# A minibinder for a winged helix-turn-helix regulator

The target was a winged helix-turn-helix transcriptional regulator from unclassified Theionarchaea.

Target sequence: MKENQKDFLSVLGRSSTKKILEFLDSHDNVQLDNLTHFATSFTLKRLFQELMEFNLIKCHVQMDDEKKVWYELTEKGTKILHALRELERILRSSHTRVGE

Starting binder sequence: SLYALIEAGPLLKAAEKAYKSGKLTEKQFKEFKKNSEKFLKASADIEELDEYAIKNKLSKKEQKKVEKQLDKLFKEQDKAFKVILRIIEIMNN

Structure prediction before any mutation:
Amino acid sequence: MKENQKDFLSVLGRSSTKKILEFLDSHDNVQLDNLTHFATSFTLKRLFQELMEFNLIKCHVQMDDEKKVWYELTEKGTKILHALRELERILRSSHTRVGE
Amino acid sequence: SLYALIEAGPLLKAAEKAYKSGKLTEKQFKEFKKNSEKFLKASADIEELDEYAIKNKLSKKEQKKVEKQLDKLFKEQDKAFKVILRIIEIMNN
């Protein structure tokens, strides 16, 4: 397995990755401060940098009187979120087997 | 996510089966178990430290100490996870 593939899978393996993608899917104009109730800004900056590196989210910068930075899912990020939801649905189904 | 598969135990069960069928050596299976424990512990430690830092007013000195510890924990988490991935790859060949 190539090093870049291992780094990508490491990002997908974090419990926080799905939480962040879910939040971005359900909210518009998301800034880091909107997520500081479940992780520090230090942790969020690190996680967001990783997500941007793999093109799962993108950053928008508006430079007027106050610098405004916000984030949204990319098309790839939306597809990855959908895949993560489907994986978790499958895991729940196999955990609750009936009539073996 | 792979975190859920590691936490719930099905991946450890798969690794044990691979060991008993000869796809993994005893050393590889022990390495898988050790790194699964390290991954889960680092993951829990990150969440606990973040929660602590959110709920408490930390001085600038305390904040920097927390940030340094978080950075260390992320590196430990990544290292353990990469070992797990390597052994999963072996299991599937």

All structures and binding effects described here were computed, not measured.

## Step 1: Asp50Asn

Binder Asp50, in helix 3, lay against target Ala39 and hydrogen-bonded to Thr40 and Thr43. The Asp50Asn mutation was predicted to compromise affinity. No reliable binding mode emerged, suggesting that the amide could not replace the carboxylate in these surroundings. The parent sequence, meaning the best design so far, was unchanged.

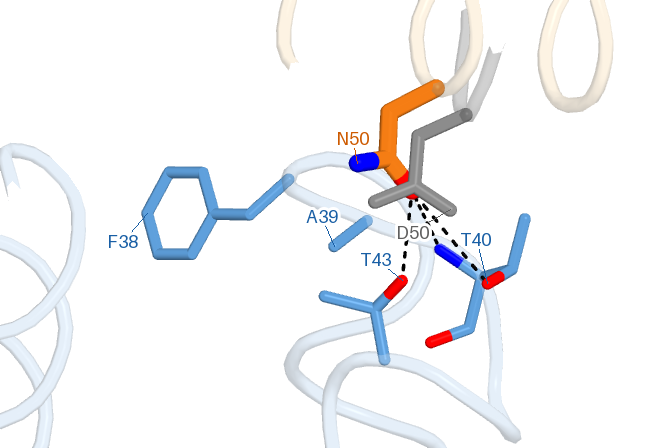
Asp50Asn with target Phe38, Ala39, Thr40 and Thr43 (old side chain gray, new orange, target blue). These views use one predicted model apiece and draw its polar contacts as dashes; a bond that most other predictions lack is treated as absent in the text.

## Step 2: Leu5Asn

Leu5, in binder helix 1, rested against target Leu91. Leu5Asn was expected to lower affinity and was discarded. The variant could not be placed with confidence, plausibly because a polar amide is a poor partner for leucine.

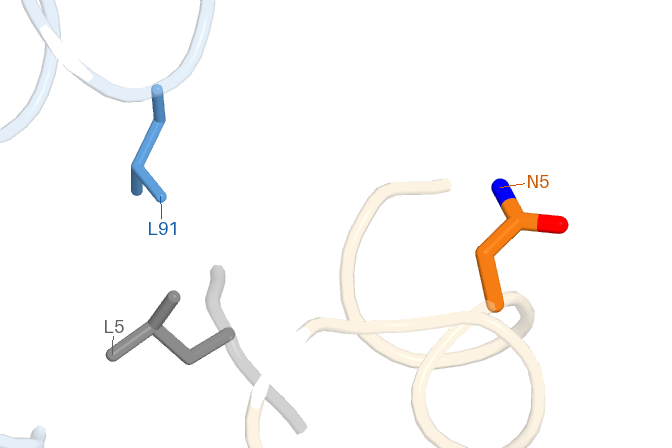
Leu5Asn, overlaid on the earlier pose, with target Leu91.

## Step 3: Tyr3Arg

Binder Tyr3, in helix 1, touched target Ser15 and shared a backbone hydrogen bond with Gly13. Variant Tyr3Arg showed a loss in computed affinity and was dropped. Its placement was uncertain. Arginine can form the same backbone bond, so the lost ring or added charge was probably responsible.

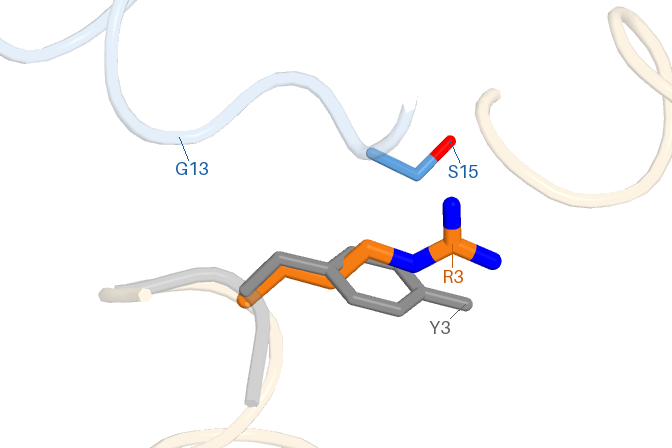
Tyr3Arg with target Gly13 and Ser15.

## Step 4: Glu89Asp

Glu89, in binder helix 4, packed against target Met1 and hydrogen-bonded to its backbone. Glu89Asp gave predicted binding about equal to that of the parent sequence, which was retained. The shorter acid kept the hydrogen bond but lost the packing, which apparently mattered little.

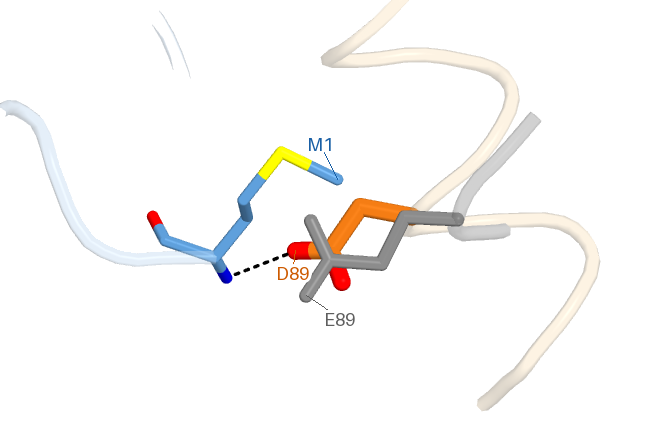
Glu89Asp with target Met1.

## Step 5: Phe74Arg

Binder Phe74, in helix 4, nestled among target Arg14, Thr43, Arg46 and Leu47. Modelled target engagement was reduced by Phe74Arg, and phenylalanine stayed. No dependable pose was found. The mutation probably sacrificed aromatic packing while bringing positive charge between the target's arginines.

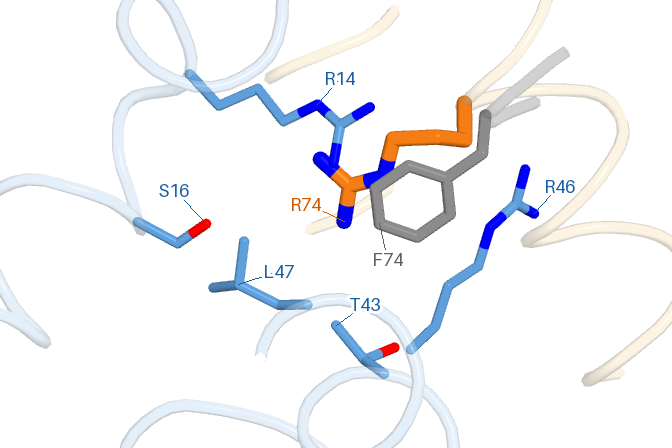
Phe74Arg with target Arg14, Thr43, Arg46 and Leu47.

## Step 6: Asp50Tyr

Binder Asp50, the hydrogen-bond partner of target Thr40 and Thr43, was next changed to tyrosine. The Asp50Tyr mutation compromised predicted affinity and was rejected. The complex was poorly defined, perhaps because a bulky ring could not fit this close polar contact.

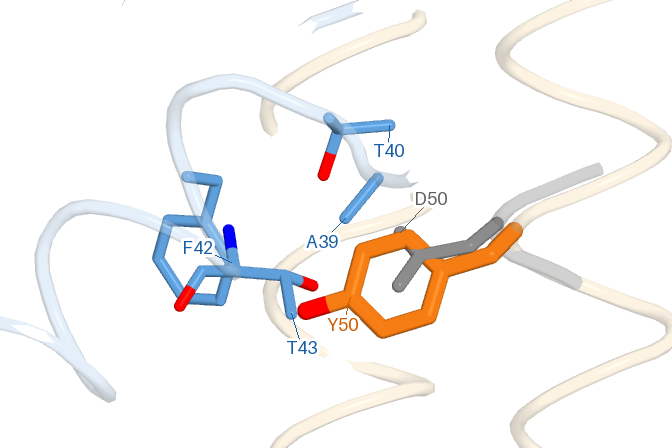
Asp50Tyr, overlaid on the earlier pose, with target Ala39, Thr40, Phe42 and Thr43.

## Step 7: Asp71Tyr

Asp71, in binder helix 4, formed a salt bridge with target Arg46. Asp71Tyr was expected to weaken binding and was set aside. Its contacts could not be established, but loss of the charge pair was a likely cause.

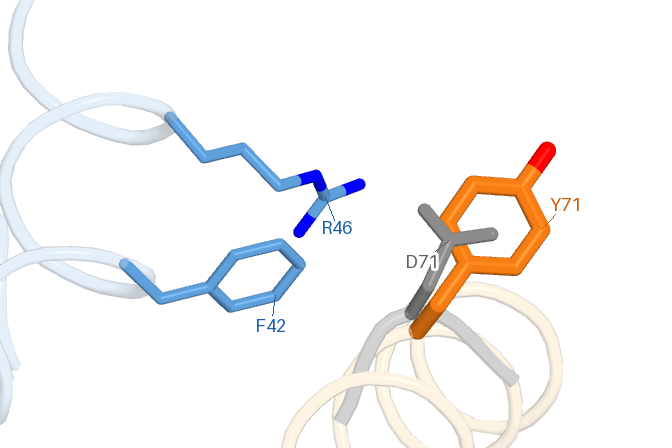
Asp71Tyr with target Phe42 and Arg46.

## Step 8: Lys82Asn

Binder Lys82, in helix 4, formed salt bridges with target Glu3 and Asp7. Variant Lys82Asn lost predicted affinity and was not kept. It had no well-defined pose; a short, neutral amide may have offered too little to replace lysine's interactions.

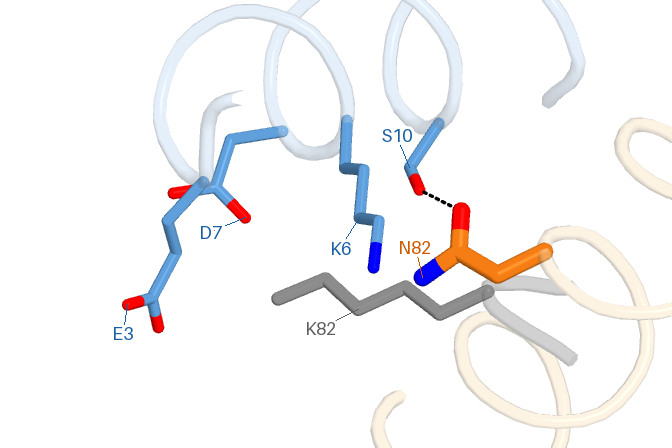
Lys82Asn with target Glu3, Lys6, Asp7 and Ser10.

## Step 9: Glu48Asn

Glu48, in binder helix 3, had no lasting contact with the target. Compared with the parent sequence, Glu48Asn produced tighter predicted binding and was carried forward. Asn48 also lacked a steady partner, and binder Glu89 lost its hydrogen bond to target Met1, so the contacts did not explain the gain.

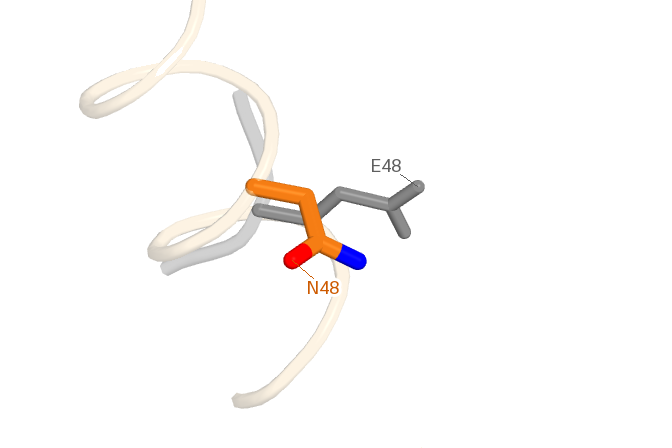
Glu48Asn, with no target residue near enough to draw.

## Step 10: Tyr3Met

In the new parent sequence, binder Tyr3 only grazed target Leu12. Computed engagement fell with Tyr3Met, and tyrosine stayed. Like arginine, methionine left the binding mode unresolved. The ring may have helped seat helix 1, although its faint contact was little evidence for this.

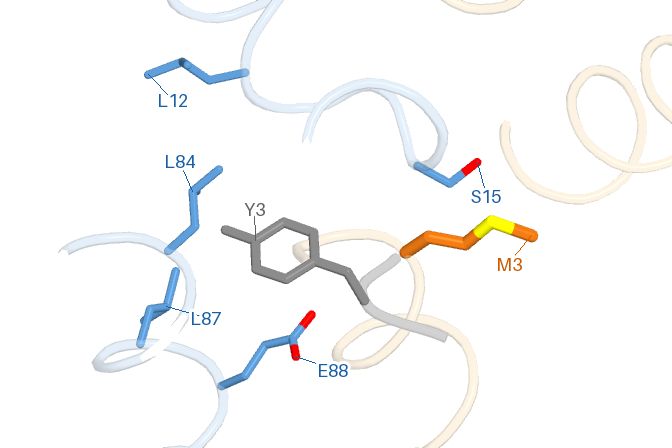
Tyr3Met, overlaid on the earlier pose, with target Leu12, Ser15, Leu84, Leu87 and Glu88.

## Step 11: Arg86Asp

Binder Arg86, in helix 4, made no persistent target contact. The Arg86Asp mutation boosted predicted affinity and was adopted. Asp86 formed a salt bridge with target Lys6, and binder Glu89 regained its bond to the backbone of target Met1. Reversing the charge probably turned repulsion into attraction.

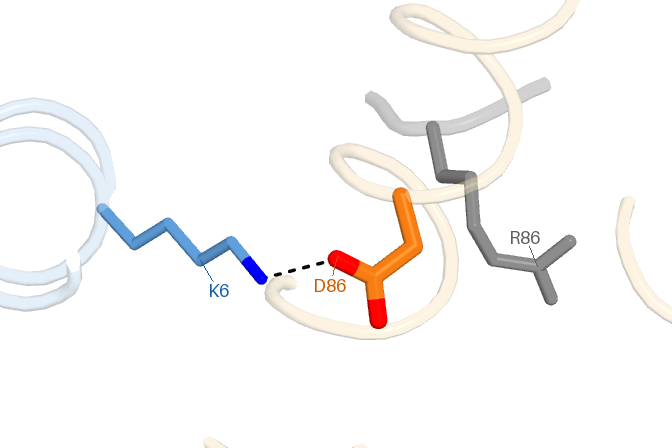
Arg86Asp with target Lys6.

## Step 12: Glu7Phe

Glu7, in binder helix 1, had no regular partner on the target. Glu7Phe was expected to lower affinity and was discarded. The ring merely brushed target Gly13, and the pose shifted. Despite new packing elsewhere, binder Ser1 lost target Glu88, and binder Leu2 lost target Leu9 and Leu12. Dislodging the amino terminus likely outweighed the gains.

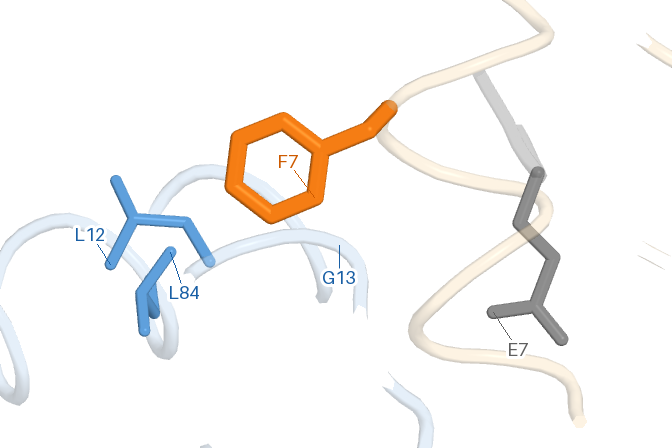
Glu7Phe with target Leu12, Gly13 and Leu84, the old binder overlaid on the new pose.

## Step 13: Leu70Tyr

Binder Leu70, in helix 4, leaned on target Phe42. Variant Leu70Tyr showed a large loss in computed affinity and was rejected. No trustworthy complex was obtained, suggesting that the site could not accommodate the larger, more polar side chain.

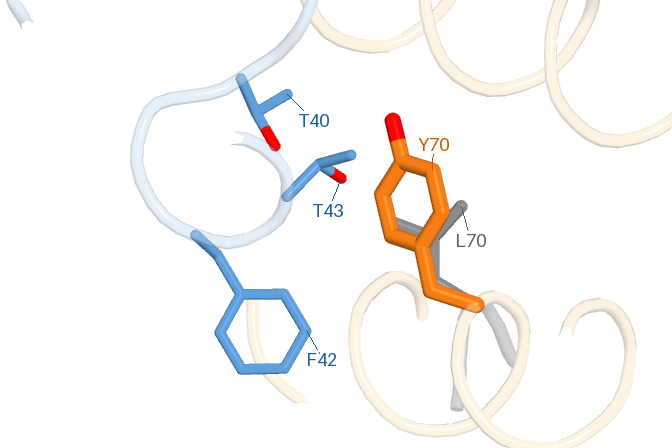
Leu70Tyr with target Thr40, Phe42 and Thr43.

## Step 14: Val66Phe

Binder Val66, a helical turn from Leu70, did not consistently reach the target. Val66Phe produced tighter modelled binding than the parent sequence and was kept. Phe66 packed against target Thr40 and Phe42, while binder Leu70 gained contact with target Thr43. The ring seemingly spanned a gap that valine could not.

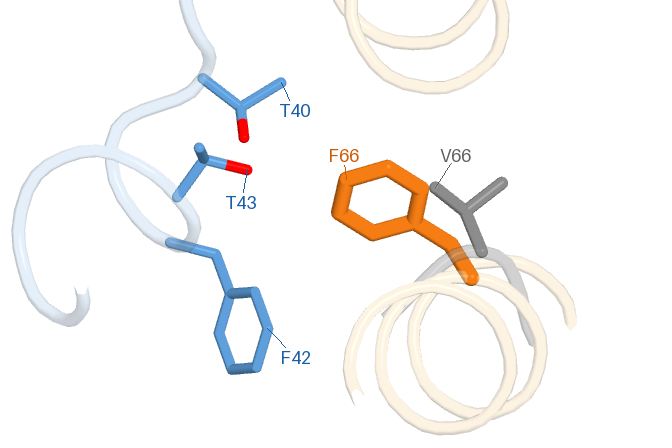
Val66Phe with target Thr40, Phe42 and Thr43.

## Step 15: Lys82His

Binder Lys82 paired with target Glu3 and Asp7 and lay along Lys6. With Lys82His, predicted engagement was comparable to that of the parent sequence, which was retained. Histidine lost the salt bridges but still touched target Lys6 and hydrogen-bonded to Ser10, while binder Leu85 reached target Met1. These contacts may have supplied compensation that asparagine could not.

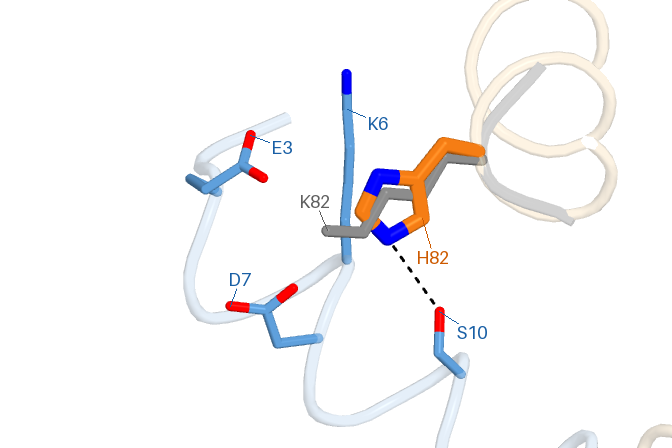
Lys82His with target Glu3, Lys6, Asp7 and Ser10.

## Step 16: Asp50Asn and Leu70Val

Binder Asp50 hydrogen-bonded to target Thr40 and Thr43, and binder Leu70 contacted target Phe42 and Thr43. Together, Asp50Asn and Leu70Val were expected to raise affinity, and both were adopted.

Asn50 preserved the hydrogen bonds, while Val70 touched only target Phe42. Binder Phe39, Ser43 and Asp71 gained contacts with target Gly13, Ser15 and Phe42, respectively, though binder Phe81 and Lys82 shed some packing. Asp50Asn alone had been unfavorable in the starting design, so its effect probably depended on Val70 or the intervening mutations. Neither member of the pair could be credited separately.

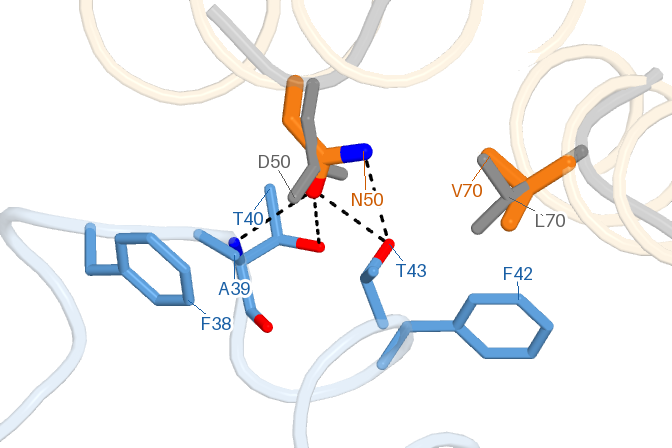
Asp50Asn and Leu70Val with target Ala39, Thr40, Phe42 and Thr43.

## Step 17: Glu7Phe

Binder Glu7 still lacked a stable target contact in the updated parent sequence. Here Glu7Phe brought a large loss in predicted affinity and was dropped. Phe7 found no steady partner. Some new contacts appeared, but binder Ser1 again lost target Glu88, and binder Leu2 lost target Leu9 and Leu12, pointing to the same disturbance of the amino terminus.

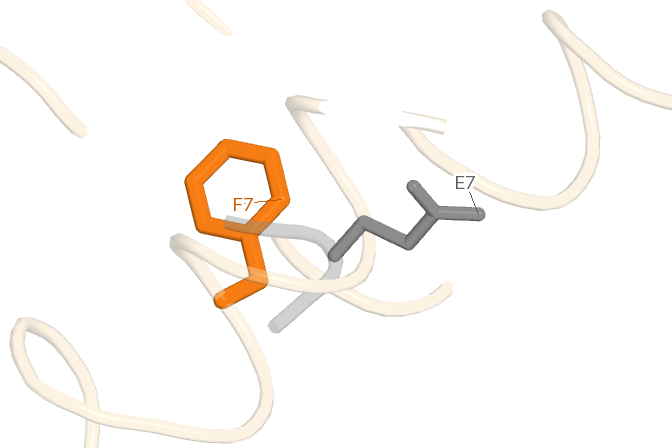
Glu7Phe, the old binder overlaid on the new pose, with no target residue near enough to draw.

## The resulting design

The best design came from step 16 and carried Glu48Asn, Asp50Asn, Val66Phe, Leu70Val and Arg86Asp. It was predicted to be far better than the starting binder, with a confidently modelled interface.

Final sequence: SLYALIEAGPLLKAAEKAYKSGKLTEKQFKEFKKNSEKFLKASADIENLNEYAIKNKLSKKEQKKFEKQVDKLFKEQDKAFKVILDIIEIMNN

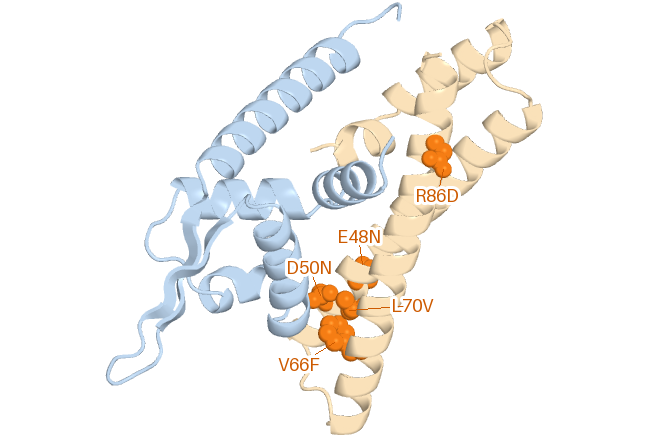
The final complex, with the target pale blue, the binder pale orange and the mutated side chains as orange spheres.

## What the target wants from a binder

The predictions favored nonpolar side chains of suitable size: binder Phe74 among target Arg14, Thr43, Arg46 and Leu47, and binder Leu5 against target Leu87 and Leu91. Around target Phe42, they preferred phenylalanine at binder position 66 and leucine or valine at 70. Binder Phe81 and Leu85 covered target Leu9 but were never varied.

Acids were favored opposite the target's basic residues, with binder Asp71, Asp86 and the untested Asp78 meeting target Arg46, Lys6 and Arg14, respectively. Binder position 50 suited a compact hydrogen-bonding group, aspartate or asparagine according to context, facing target Thr40 and Thr43. Binder position 82 accepted lysine or histidine, and 89 either acid, while Asn48 helped for no evident reason.

The predictions argued against giving the binder tyrosine at 50, 70 or 71, arginine at 74, asparagine at 5 or 82, or arginine or methionine in place of Tyr3. They also disfavored phenylalanine at 7, which appeared to unseat binder Ser1 and Leu2. An added aromatic ring was rewarded only where it found target surface and left the existing contacts in place.